A minibinder for a bacterial 3-hydroxyacyl-ACP dehydratase

The target is 3-hydroxyacyl-[acyl-carrier-protein] dehydratase from Acidobacteriota, an enzyme of fatty acid synthesis. Its binding site combines helical and strand surfaces with several loops, and offers both nonpolar side chains and backbone groups available for hydrogen bonding. All structures here are computed, and every change in binding is a prediction rather than a measurement.

Target sequence: MTSRIPNPLTQEQIKALIPHRDPFLLVDKILDFEPGQWIRGYRVIQPSDPIFKGHFPGRAIYPGVLIVEAMAQTGGCLLMQEIDDPQSKVIYFMSLDAIKFRKPVNPGDELVMEVKVLSFKSRTSKMRGEAFVGGIKVAEAEFVSMLQPLPGGGV

Starting binder, 83 residues: GFFDAEAALFFFRKLRSGKFTEEDFEELKELAQEALEEMKERGLDDEVYEEFKSEVEEAAKDENAPYQLFAVYINMQDFLMYQ

In silico complex, binder last:
Amino acid sequence: MTSRIPNPLTQEQIKALIPHRDPFLLVDKILDFEPGQWIRGYRVIQPSDPIFKGHFPGRAIYPGVLIVEAMAQTGGCLLMQEIDDPQSKVIYFMSLDAIKFRKPVNPGDELVMEVKVLSFKSRTSKMRGEAFVGGIKVAEAEFVSMLQPLPGGGV
Amino acid sequence: GFFDAEAALFFFRKLRSGKFTEEDFEELKELAQEALEEMKERGLDDEVYEEFKSEVEEAAKDENAPYQLFAVYINMQDFLMYQ
């Protein structure tokens, strides 16, 4: 087995790291990362995204909570690189802090998500995520995740 | 506050894992109604309010397609956040 993880990562390689699948997989590819430190994810906000179904005409805005989820999935790709068998573990999303939604994100926007590790202790990771469209910060959050063996009835 | 990102992510994760129950659906309906009441209290445009109300009513009819109610709920929360 090679000791190196490919960089960048395609969506198929992301699926090898995290269990998320459509319509719940919110990261299209990983642009770059430094193991144990930071990761950069990418997503095109498709106008056809099911989340826009039933939206008020002319007011389609991508929900900020899903930007936070996409940043968490991007961070998950970094954390899961640290283990030999990603499919034997789960990441629990424990809490959110310091949430700011600075600008609306529209259909067609290209979202770049930069996530860095602030601390990692006792299988708990604290991370800071920032999301950008066209180089402009649109959202940010800090979140805490825990890496656990697959439980019989977790979350 | 009317916006609860942790609650929204809780429902998103249950939908993803297949652990979304009838009780979760009822709770989500209640949260959607609370969001509608918040829109009314803020005096938002009657047309906007009625459109969201109609979408909640339609999405609430099909407990076997809970993603639709989830989508309406988080779109209402996001609308309120940016108003």

The binder's first helix lies across target Phe24, Val65, Glu69 and Phe93. Its third helix meets the loop around target Phe56, and its fourth runs from target Ile51 to Phe101 and Pro104. Each trial is compared with the parent, the best design up to that point.

Trial 1, Leu15→Gly, comes out behind in the prediction. Leu15, in the binder's first helix, rests against target Phe24; with glycine, no reliable bound arrangement emerges. Glycine offers no side chain to the ring and makes a helix more flexible, and either could contribute.

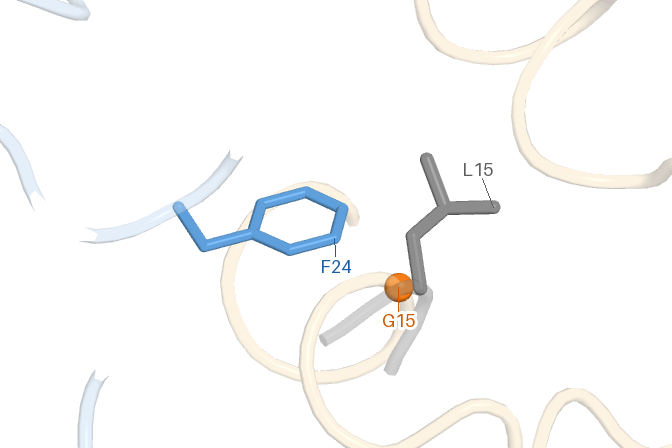
Leu15→Gly beside target Phe24, with the old side chain in gray, the new one in orange and target residues in blue. Throughout, dashed lines are the polar contacts of just the one model drawn; the description keeps to bonds found in a majority of the models.

Trial 2, Ala5→Asn + Glu47→Asp, is predicted to weaken binding. In the parent, Ala5 of the first helix grazes target Val65, Leu96 and Ile99, while Glu47 of the third brushes target Phe56. The mutant cannot be placed with confidence. Both replacements favor helices less, and asparagine brings an amide to a nonpolar patch, but their effects cannot be separated.

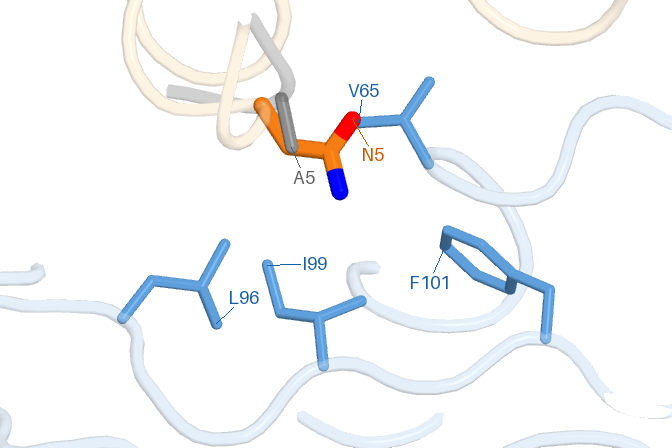
Ala5→Asn with target Val65, Leu96, Ile99 and Phe101.

Trial 3, Phe12→Ala + Asn75→Tyr, underperforms in silico. Phe12, in the first helix, nestles among target Phe24, Leu26, Leu66 and Glu69. Asn75, in the fourth, hydrogen-bonds to target His55 and the backbone of target Ile51. The mutant's position on the target is uncertain. Removing a well-surrounded ring or replacing a compact amide with a bulky phenol could each be responsible.

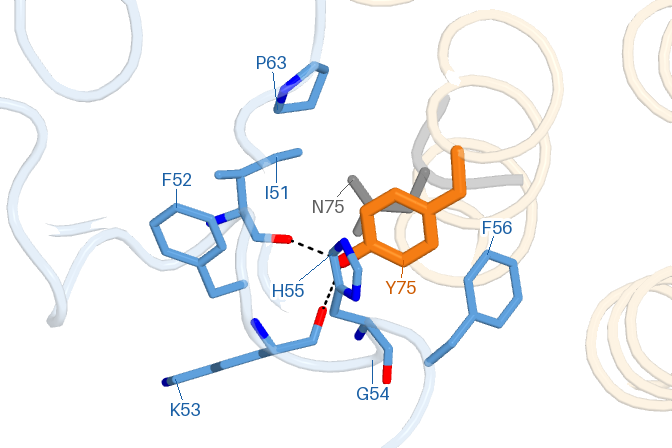
Asn75→Tyr with the target stretch from Ile51 to Phe56, and Pro63.

Trial 4, Tyr82→Trp, is predicted to strengthen binding greatly. Near the end of the binder's fourth helix, tyrosine lies against target Phe101, Lys103 and Pro104. Tryptophan keeps these partners and adds Ile61 and Arg102. Its broader ring system probably covers this loop surface more completely. The mutant becomes the parent.

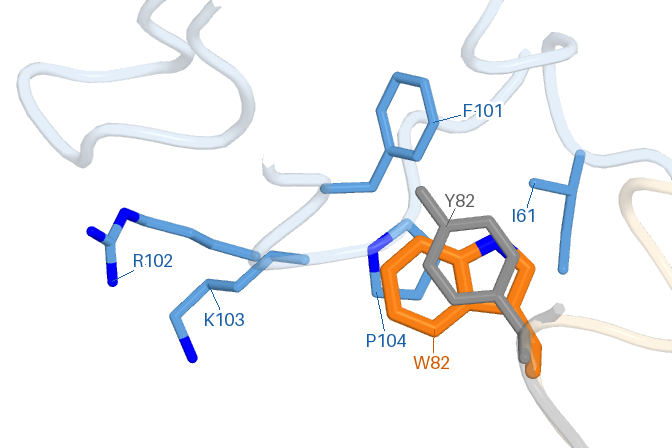
Tyr82→Trp with target Ile61, Phe101, Arg102, Lys103 and Pro104.

Trial 5, Leu15→Phe, is predicted to be severely damaging. Where leucine meets target Phe24, an aromatic partner might seem natural, yet the modelling finds no dependable way to seat this binder. The larger, rigid ring may not fit the available space.

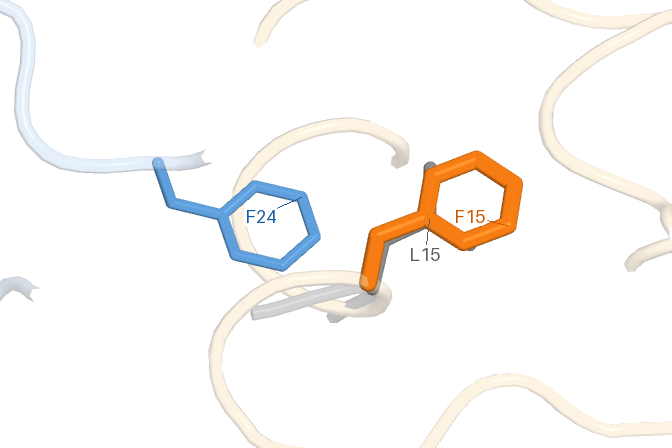
Leu15→Phe beside target Phe24.

Trial 6, Leu15→Val, comes out behind the parent in the prediction. Valine still touches target Phe24, so the contacts alone do not explain the loss. It is shorter than leucine and less suited to a helix. Together, the substitutions here suggest that shape matters as well as hydrophobicity, and Leu15 stays.

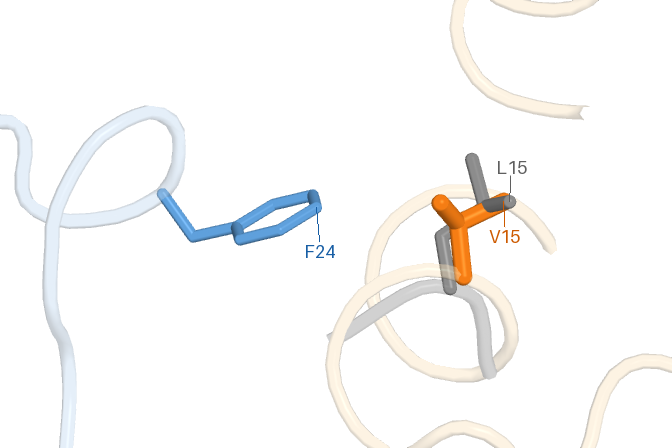
Leu15→Val next to target Phe24.

Trial 7, Glu51→Arg, is predicted to destabilize the complex. Glu51, in the binder's third helix, lies along target Phe56 and Pro57. Arginine keeps Phe56 and forms a hydrogen bond to the backbone of target His55, but leaves Pro57. Binder Phe70 also loses target Ile51, and binder Asn75 loses target Gly54. The new bond apparently does not repay the disturbed packing.

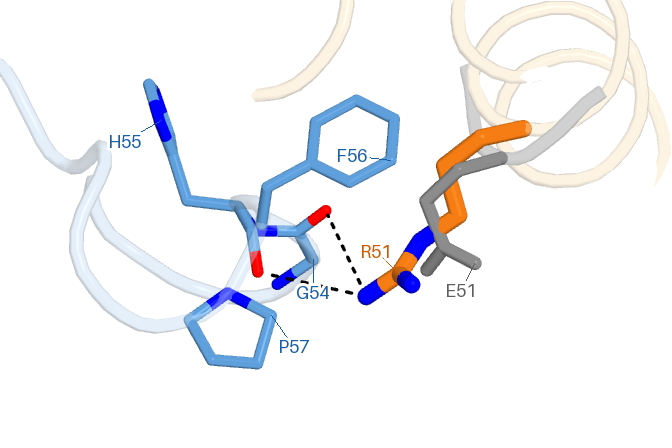
Glu51→Arg with target Gly54, His55, Phe56 and Pro57.

Trial 8, Arg16→Ala, outperforms the parent in silico by a wide margin. Arg16, in the first helix, touches target His20 and Phe24. Alanine keeps only Phe24, while binder Phe3 regains a contact with target Phe101 seen in the starting design. These changes hardly account for so large a gain. Possibly a small, helix-favoring residue avoids the cost of confining a long, charged chain. The mutation is carried forward.

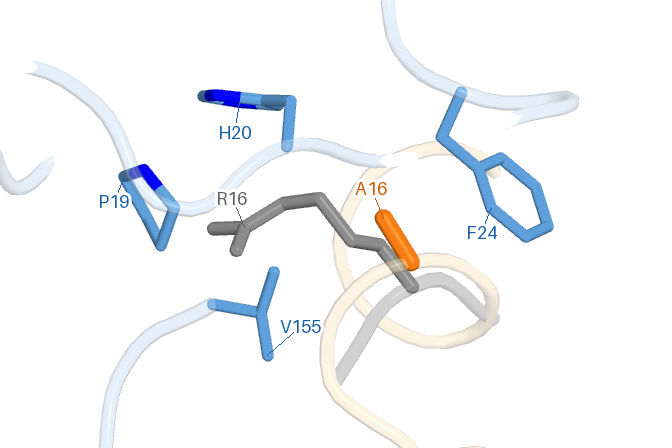
Arg16→Ala with target Pro19, His20, Phe24 and Val155.

Trial 9, Phe3→Met + Phe12→Leu, is predicted to weaken binding. Phe3, in the binder's opening loop, meets target Phe101, whereas methionine finds no lasting partner. Leu12 retains target Phe24 and Glu69 but no longer reaches Leu26 or Leu66. Binder Asn75 gains a hydrogen bond to the backbone of target Gly54, and binder Tyr67 loses target Ile51. Both mutations give up aromatic packing, so either may be costly.

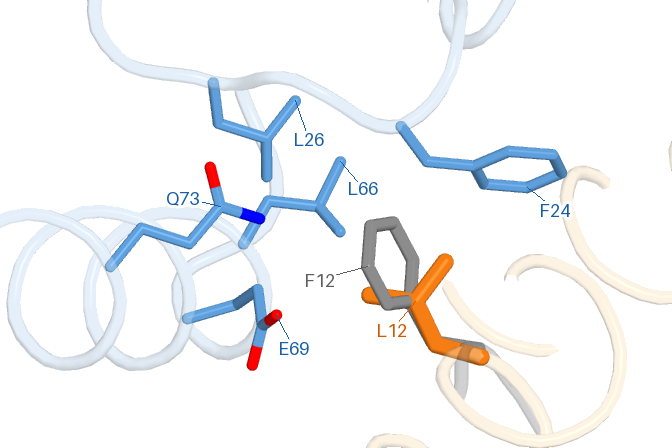
Phe12→Leu with target Phe24, Leu26, Leu66, Glu69 and Gln73.

Trial 10, Glu51→Ser + Ile74→Ala, is predicted to be advantageous. Ser51 gives up target Phe56, keeps Pro57 and hydrogen-bonds to the backbone of His55. In the fourth helix, Ile74 touches target Ile51, Pro63 and Val65, while alanine keeps only Pro63. Binder Val48 now reaches target Pro57, and binder Glu55 engages target Phe56 and the His55 backbone. Binder Leu9 and Asn75 lose contact with target Leu96 and His55, respectively.

Smaller side chains may let the third helix settle against the target loop. Arginine at binder position 51 also bonds to the His55 backbone, so that bond alone is an unlikely explanation. Neither mutation is tested separately, and both enter the parent.

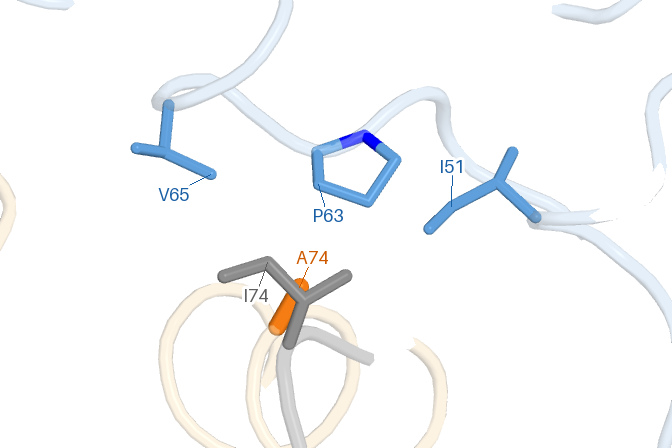
Ile74→Ala with target Ile51, Pro63 and Val65.

Trial 11, Glu27→Lys + Met81→Glu, underperforms in silico. Position 27, in the binder's second helix, stays clear of the target with either charge. Position 81, in the fourth, touches target Phe101 both before and after. A carboxylate is generally a poorer neighbor for a phenyl ring than methionine is, although this pair cannot establish the cause.

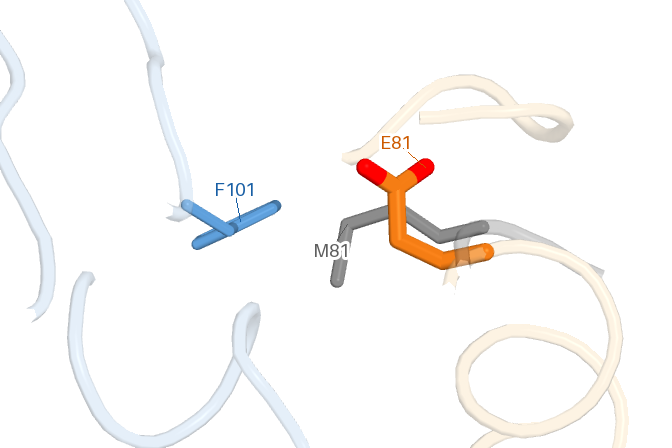
Met81→Glu beside target Phe101.

Trial 12, Phe12→His + Trp82→Phe, comes out far behind in the prediction. His12 keeps target Phe24 and Leu66 but loses Leu26 and Glu69. Phe82 holds target Lys103 and Pro104 while giving up Ile61, Phe101 and Arg102. Contacts elsewhere rearrange, and binder Ser51 loses its bond to the target His55 backbone. Smaller rings probably cover both patches less well, but their shares of the loss are unknown.

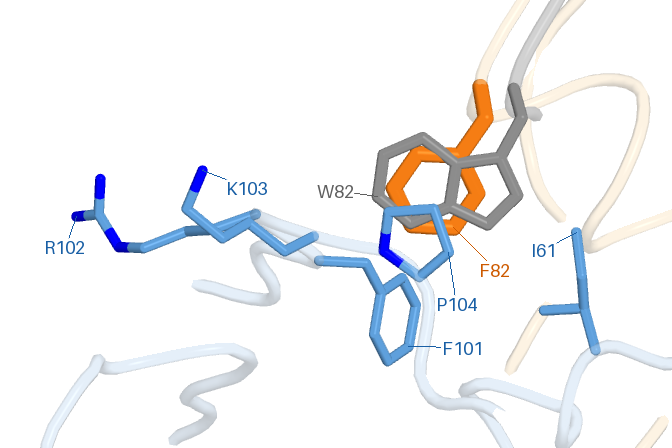
Trp82→Phe with target Ile61 and the loop from Phe101 to Pro104.

Trial 13, Phe2→Asn, is predicted to be tolerated, with essentially no change. Phe2, in the opening loop, has no persistent target partner, while asparagine touches target Ile99. A polar group against a nonpolar side chain presumably adds little, and the parent is retained.

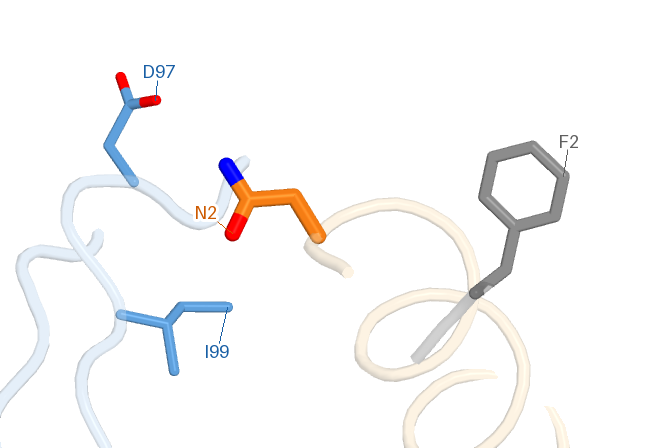
Phe2→Asn near target Asp97 and Ile99, with the old binder superimposed on the new pose.

Trial 14, Met81→Glu alone, is predicted to destabilize the complex. Methionine leans on target Phe101, which glutamate here only skims. Binder Val48 and Ser51 also shift from target Pro57 to Phe56, and Ser51 loses its backbone hydrogen bond. This mutation is thus unfavorable in the prediction even without Glu27→Lys, consistent with a preference for a nonpolar neighbor at Phe101.

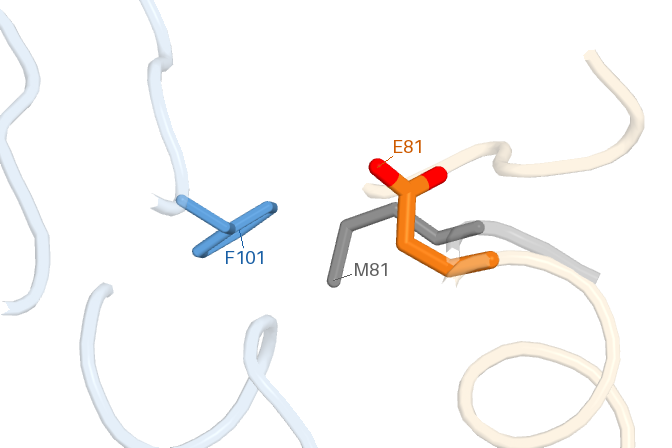
Met81→Glu next to target Phe101.

Trial 15, Tyr67→Arg, is predicted to weaken binding sharply. Tyr67, in the fourth helix, bridges target Phe24, Pro50 and Ile51. Arginine touches Pro23 and Phe24 but abandons Pro50 and Ile51. Binder Val48 and Phe52 lose target Pro57, and Ser51 loses its hydrogen bond, despite some new contacts with target Phe56. A flexible, charged chain seems a poor substitute for a flat ring on this nonpolar surface.

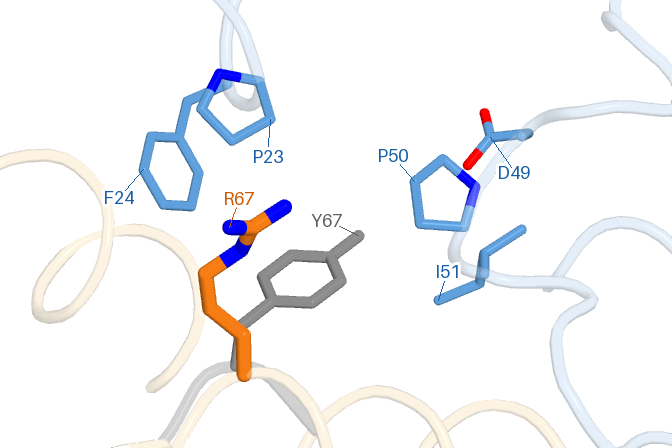
Tyr67→Arg with target Pro23, Phe24, Asp49, Pro50 and Ile51.

Trial 16, Ala5→Ile + Ala71→Leu, comes out about level in the prediction. Ile5 presses against target Val65, Leu96 and Ile99, which alanine only grazes, and reaches Phe101. Leu71, in the fourth helix, adds target Pro50 to alanine's contact with Ile51. Other contacts appear too, but binder Tyr67 loses target Pro50 and Ile51, and binder Gln68 loses a hydrogen bond to the target Lys53 backbone. Gains and losses may cancel, and neither mutation is kept.

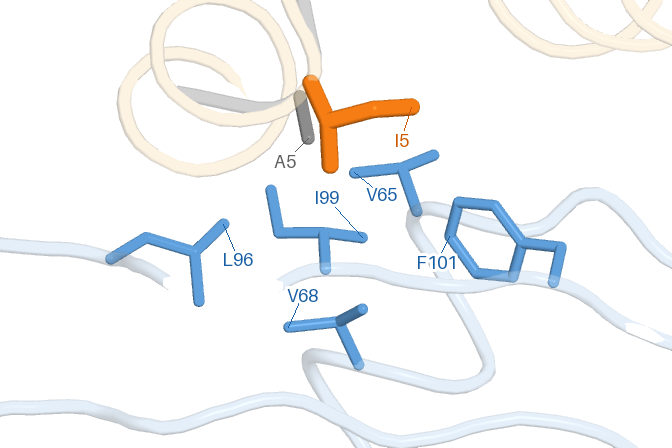
Ala5→Ile with target Val65, Val68, Leu96, Ile99 and Phe101.

The best design is the one from trial 10, carrying Arg16→Ala + Glu51→Ser + Ile74→Ala + Tyr82→Trp. It comes out far ahead of the starting binder in the prediction, with a confidently modelled interface.

Final binder: GFFDAEAALFFFRKLASGKFTEEDFEELKELAQEALEEMKERGLDDEVYESFKSEVEEAAKDENAPYQLFAVYANMQDFLMWQ

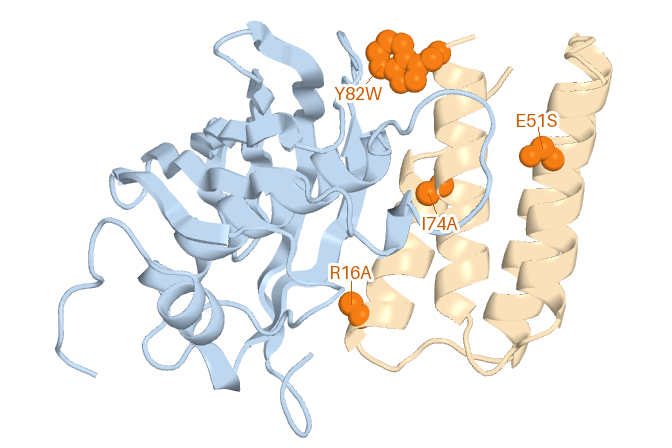
The whole final complex, with the target in pale blue, the binder in pale orange and side chains that differ from the start as orange spheres.

The predictions favor a binder with well-fitted nonpolar side chains at both ends of the site. Around target Phe24, that means leucine at binder position 15, tyrosine at 67 and a small alanine at 16. Phe12 probably matters too, although it is only ever changed alongside another residue. At the target's Phe101–Pro104 loop, they favor the broad ring of Trp82 and the uncharged Met81.

Between these patches, the predictions prefer Ser51 and Ala74 as a pair. Binder Glu6, Ser51, Glu55, Gln68, Asn75 and Asp78 make modelled hydrogen bonds to the target backbone, and binder Arg13 forms a salt bridge with target Glu69, though the individual value of these interactions is untested. The predictions argue against arginine at binder positions 16, 51 and 67, glutamate at 81, and glycine, valine or phenylalanine at 15. Added bulk appears useful only where it extends a contact without displacing its neighbors.